# Shaping a minibinder against an Immunity protein 35 domain-containing protein

A leucine on a strand of the target lies at the heart of this site, with binder side chains gathered around it. Nearby are a pair of aspartates and a glycine-rich loop. The target is an Immunity protein 35 domain-containing protein, possibly just one domain of it, and the binder is a helical minibinder of 63 residues.

Target sequence: MTTRDDGGLSQAIAQFHSIVEMVSALRKAENNRDDDATDKARQAIEDDALSVEVRTGWFNPYSRDADRAPAEYCILLCTGGPAVRIVGNLSEHCEPESAVIEYQDWFKPWTRWIPGNSHNVESILLDYARIFHFGE

Starting binder: DRYDYYKVMEYLKKSDDPDFKFAYDFMSKNGYDGLSRESLIKKIAKILPNPEDLDEVIRVVLQ

All structures and binding outcomes here are computed rather than measured.

The leucine is target L50, and binder F26, K43, K46 and I47 rest against it. Binder F22 and P49 cover the target loop around G80, while binder Y32, K43 and K46 form hydrogen bonds to the target backbone. Each round applies one or more swaps to the baseline, the best design so far. Swaps always refer to binder residues.

## Round 1: S39K

The predicted effect of S39K on binding is essentially null. On helix 3, serine only grazes target D47, whereas lysine lies against it and forms a salt bridge. Meanwhile, binder K43 loses its packing against target L50. Gain and loss may cancel, and the starting design remains the baseline.

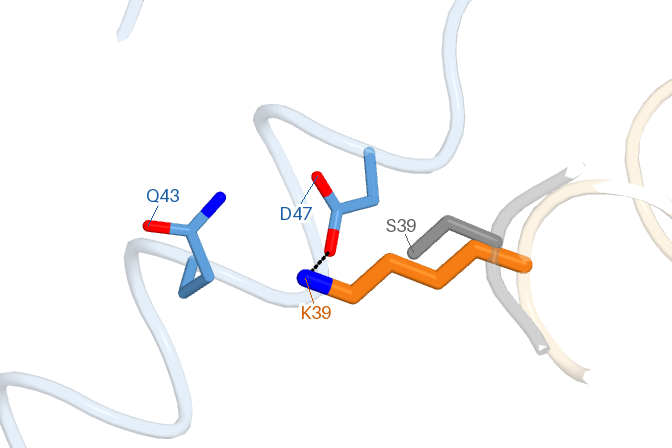
S39K beside target Q43 and D47, with the old side chain in gray, the new one in orange and target residues in blue. Each close-up shows one of several predicted models, with close polar atoms joined by dashes; the discussion ignores those that don't recur across predictions.

## Round 2: F26L

Under F26L, modelled affinity moves sharply downward. The phenylalanine, on helix 2, spans target L50, L76 and T79; with leucine, the binder has no reliable placement. Leucine is hydrophobic too, but it is smaller and lacks a flat face, so it probably cannot cover this patch. F26 stays.

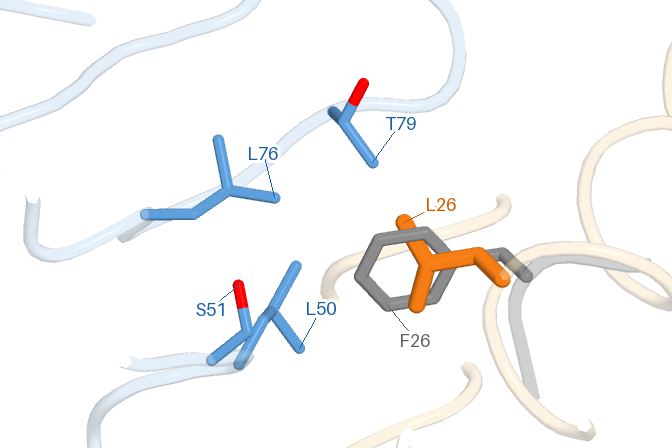
F26L with target L50, S51, L76 and T79.

## Round 3: F26M

Incorporating F26M is expected to reduce affinity greatly. A flexible chain replaces the ring that covers target L50, L76 and T79, and no convincing complex emerges. Together with the leucine result, this suggests that the patch needs shape as well as hydrophobicity. The swap is dropped.

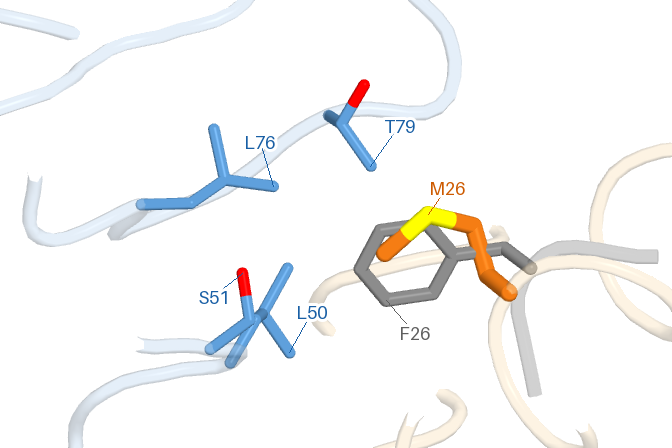
F26M with target L50, S51, L76 and T79.

## Round 4: N30D/Y32I/I47L/P49V

The N30D/Y32I/I47L/P49V variant's predicted affinity falls steeply. In the baseline, binder N30 skims target L50 and S51, Y32 bonds to the backbone of target L50, I47 leans on that leucine, and P49 meets target G80. The variant cannot be placed with confidence. Losing the tyrosine's hydrogen bond may matter, but no single swap can be blamed, and none is kept.

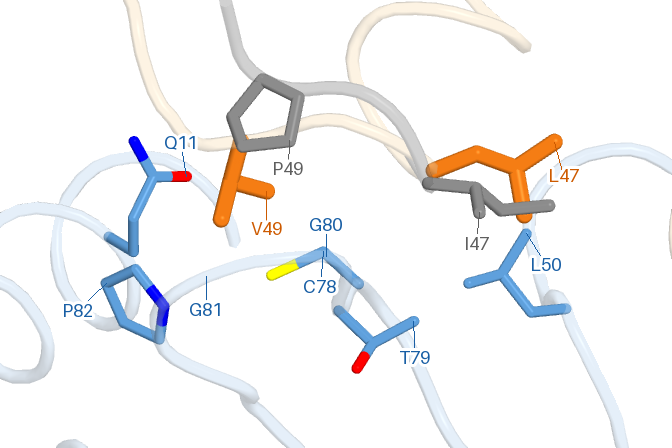
P49V and I47L near target L50, C78, T79, G80 and G81.

## Round 5: S39V

The computed effect of S39V on binding is strongly favorable. Valine settles against target D47, which serine hardly reaches, while binder K46 loses its packing on target D48 but keeps the salt bridge. Lysine at position 39 also reaches D47 without benefit, so the advantage may lie in valine's compact, branched shape. The contacts alone do not explain so large a gain. S39V enters the baseline.

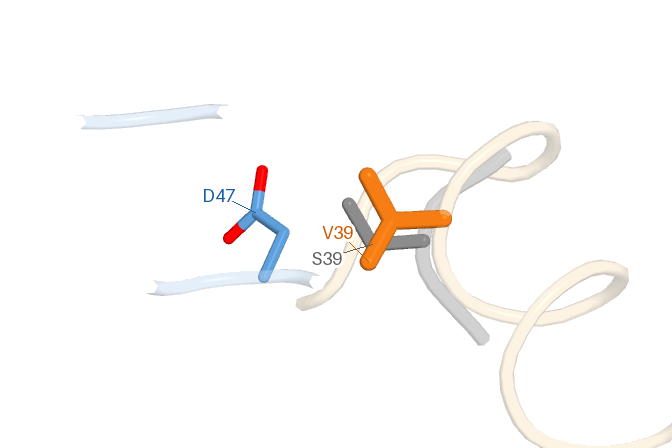
S39V beside target D47.

## Round 6: K46V

Under K46V, predicted affinity drops a long way. Binder K46, on helix 3, forms hydrogen bonds to target Q15 and the backbone of D48 and L77, plus the salt bridge to D48. It also lies against target L50 and C78, and its backbone bonds to that of T79. Short, uncharged valine presumably cannot sustain this network, and the variant's binding position is uncertain. K46 stays.

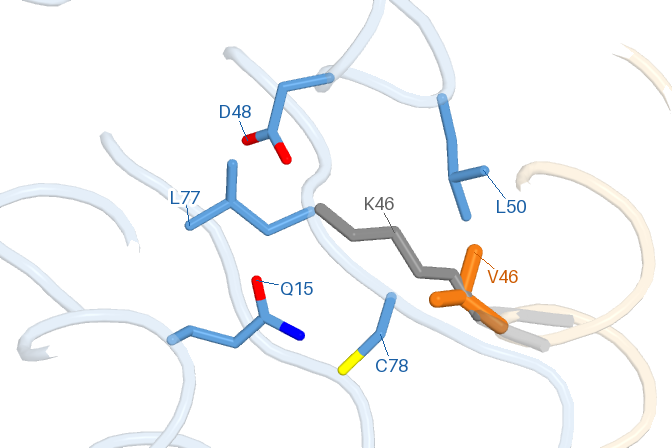
K46V with target Q15, D48, L50, L77 and C78.

## Round 7: F22H/F26W/K43F/K46L

Incorporating F22H/F26W/K43F/K46L is predicted to weaken binding severely. The swaps alter the helix 2 rings that meet target T79 and remove the helix 3 lysines that bond to target backbone, at D47 and A49 in the case of K43. No dependable complex results. Phenylalanine and leucine side chains cannot donate those bonds, a plausible cause that this round cannot isolate. The baseline stands.

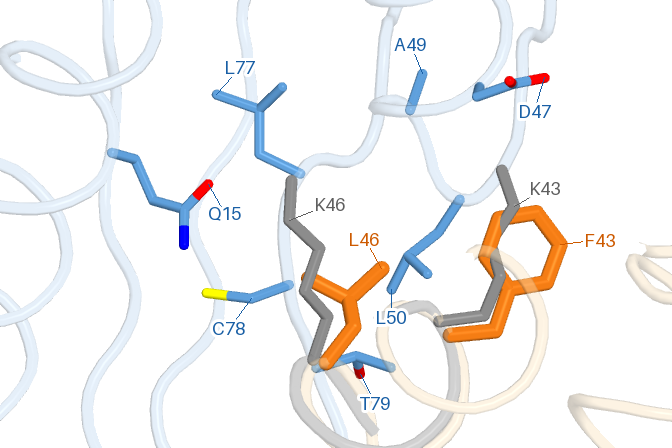
K46L and K43F, laid onto the earlier design's pose, near target Q15, D47, A49, L50 and L77.

## Round 8: K14N

The K14N variant's modelled affinity is about the same as the baseline's. Neither residue at this helix 1 position makes lasting contact with the target, which probably explains why the charge is dispensable. The swap is not carried forward.

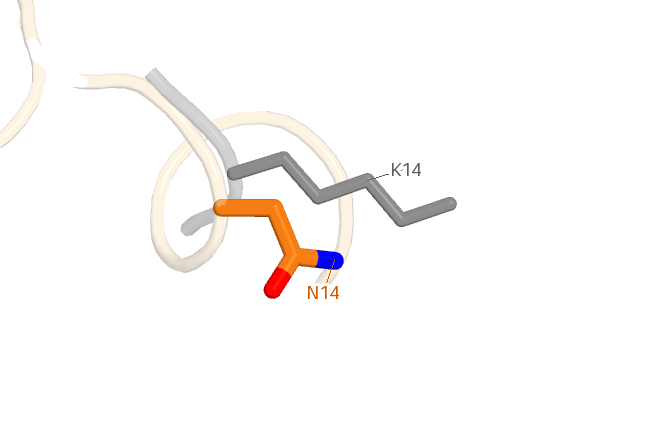
K14N, with no target residue near enough to draw.

## Round 9: K46M

The predicted effect of K46M on binding is unfavorable. Methionine preserves the packing against target L50 and C78 and the backbone bond to T79, but gives up the polar links to Q15, D48 and L77. Its milder penalty compared with valine suggests that lysine does two jobs: the long chain packs, and the charged tip bonds. K46 is retained.

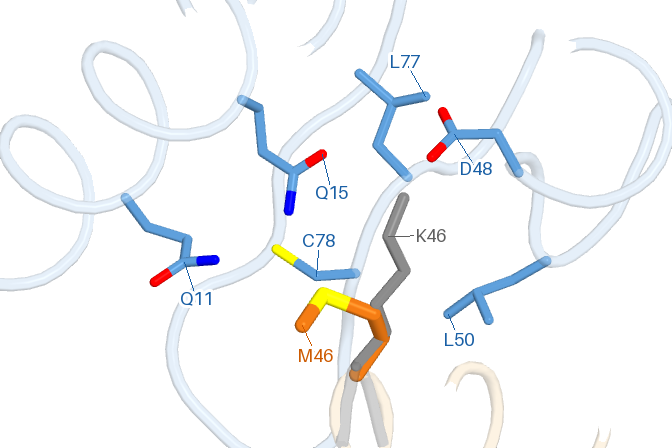
K46M with target Q15, D48, L50, L77 and C78.

## Round 10: F26W

Under F26W, computed affinity moves downward. Tryptophan still covers target L50, L76 and T79, and binder K46 regains packing on target D48. However, target L50 loses its hydrogen bond from binder Y32 and its packing with binder K43. An aromatic ring seems to suit the patch better than leucine or methionine, but this larger one may displace its neighbours. The baseline keeps F26.

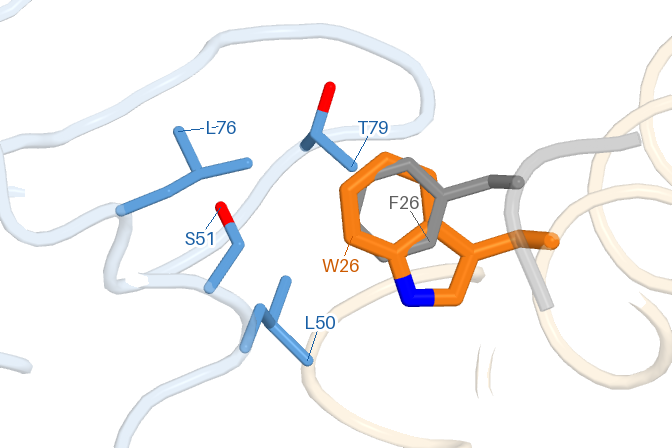
F26W with target L50, S51, L76 and T79.

## Round 11: F22V/Y32V/K43F/I47H

Incorporating F22V/Y32V/K43F/I47H is expected to cut affinity heavily. The swaps remove the ring over target T79 and G80, replace the backbone-bonding Y32 and K43 of the binder, and put a polar histidine where isoleucine meets target L50. Any of these could hurt, and without a trustworthy model of the complex the cause stays open. All are discarded.

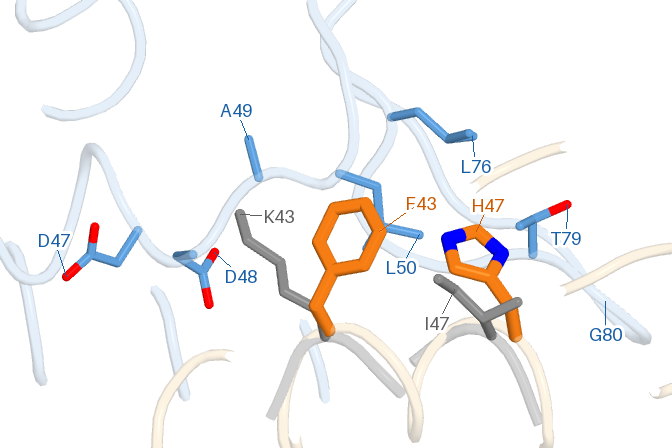
K43F and I47H, laid onto the earlier design's pose, near target D47, A49, L50 and T79.

## Round 12: E56Q

The E56Q variant's predicted affinity holds roughly steady. The swap neutralizes a charge on helix 4, where neither glutamate nor glutamine consistently touches the target. The baseline is unchanged.

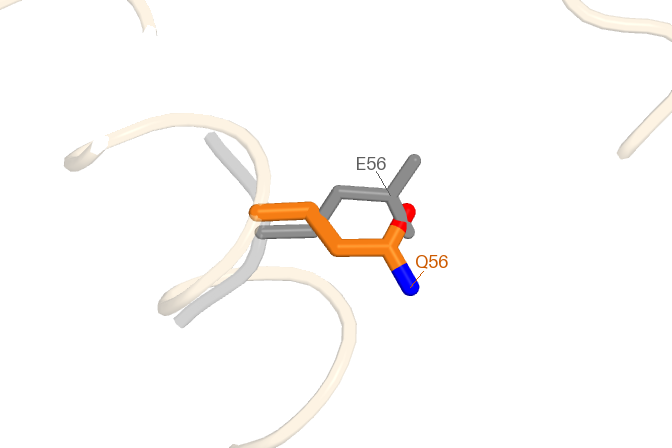
E56Q, with no target residue near enough to draw.

## Round 13: D17N/F22Y/P49S/V57A

The modelled effect of D17N/F22Y/P49S/V57A on binding is close to null. Binder Y22 keeps the ring's packing on target T79 and G80 and adds a hydrogen bond to T79, which binder I47 now also reaches. Binder S49, however, only brushes target G80 and G81, where proline rests on G80. Binder positions 17 and 57 stay out of steady contact. The new bond may offset looser packing on the loop, and the set is not adopted.

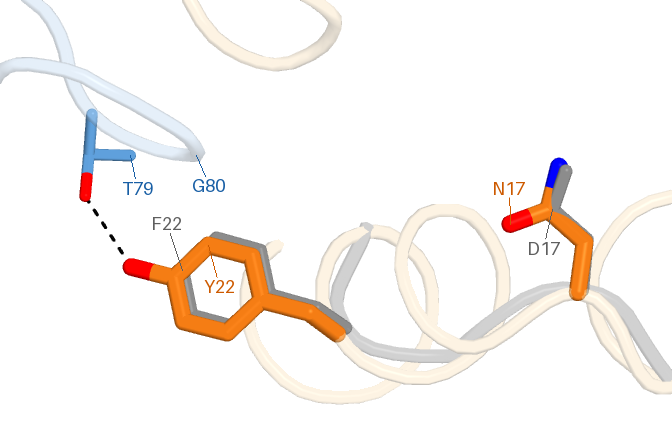
F22Y and D17N, with target T79 and G80.

## Round 14: F22R/F26Y/V39N/K43V

Under F22R/F26Y/V39N/K43V, predicted affinity falls sharply, and the binder finds no well-defined position. The side chains facing target G80, L76 and D47 become more polar, while valine cannot reproduce the bonds from binder K43 to target backbone. Packing and hydrogen bonding probably both suffer, though the individual costs are unknown. The baseline stands.

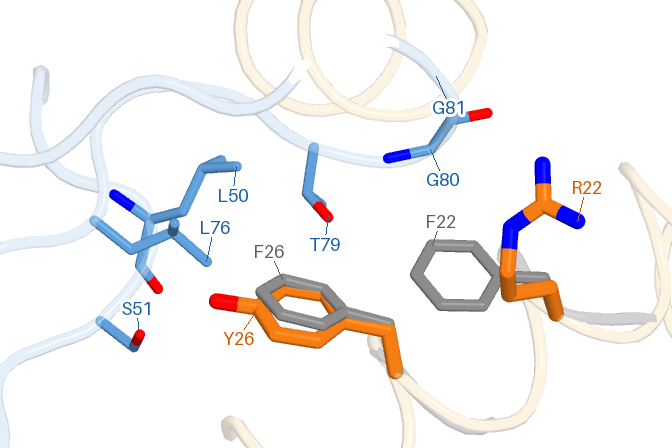
F26Y and F22R, laid onto the earlier design's pose, near target L50, L76, T79 and G80.

## Round 15: N30Q/I44L/E56Q/R59K

Incorporating N30Q/I44L/E56Q/R59K is predicted to boost affinity. On helix 2, Q30 only skims target L50 and S51, as asparagine does. Position 44 on helix 3 and positions 56 and 59 on helix 4 have no persistent target contact before or after.

Binder I47 gains packing on target T79, perhaps through a small shift of its helix. That contact also appears in round 13 without a net benefit, so it is an incomplete explanation. E56Q alone is neutral in round 12, and no individual swap can take the credit. The whole set joins S39V in the baseline.

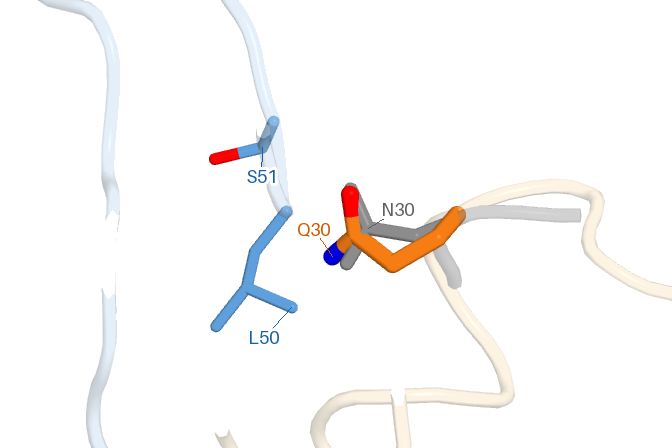
N30Q beside target L50 and S51.

## Round 16: D33E

The D33E variant's computed affinity is essentially maintained. This binder loop residue grows longer and keeps its charge, but neither version engages the target steadily. D33 stays.

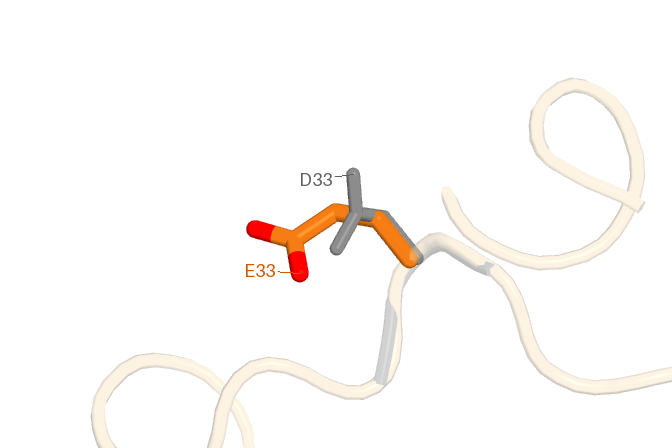
D33E, with no target residue near enough to draw.

## The final design: N30Q/S39V/I44L/E56Q/R59K

The best design combines the swaps of rounds 5 and 15. It is predicted to bind far better than the starting binder, and its interface is modelled with confidence.

Final binder: DRYDYYKVMEYLKKSDDPDFKFAYDFMSKQGYDGLSREVLIKKLAKILPNPEDLDQVIKVVLQ

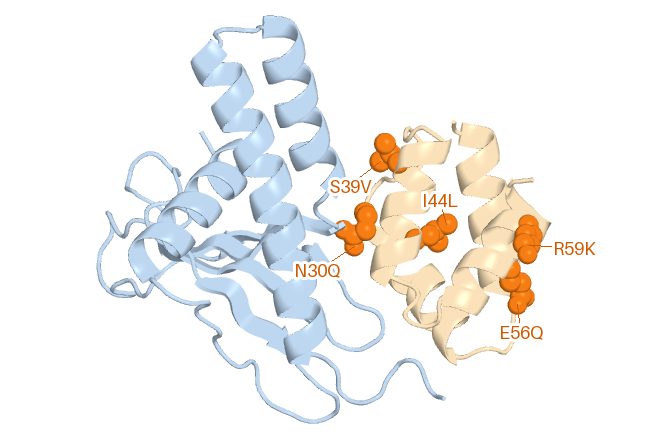
The final complex, with the target in pale blue, the binder in pale orange and side chains that differ from the start as orange spheres.

## What this target wants from a binder

The predictions favor hydrophobic cover over target L50, L76 and T79, bordered by hydrogen bonds to the target backbone. Among the residues tried, phenylalanine is best at binder position 26, and lysine is best at 46, where length and a charged tip both appear useful. At binder position 39, compact valine is favored over serine or lysine, even though it faces an aspartate.

Binder F22, Y32, K43, I47 and P49 complete the interface, but they change only in groups, so their requirements are less certain. The models support a ring at 22, where tyrosine appears tolerated, hydrogen-bond donors at 32 and 43, and a hydrophobic side chain at 47. Position 49 accepts serine in at least one combination.

The predictions argue against removing or enlarging the ring at 26, putting a nonpolar residue at 46, and replacing several of the binder residues around target L50 at once.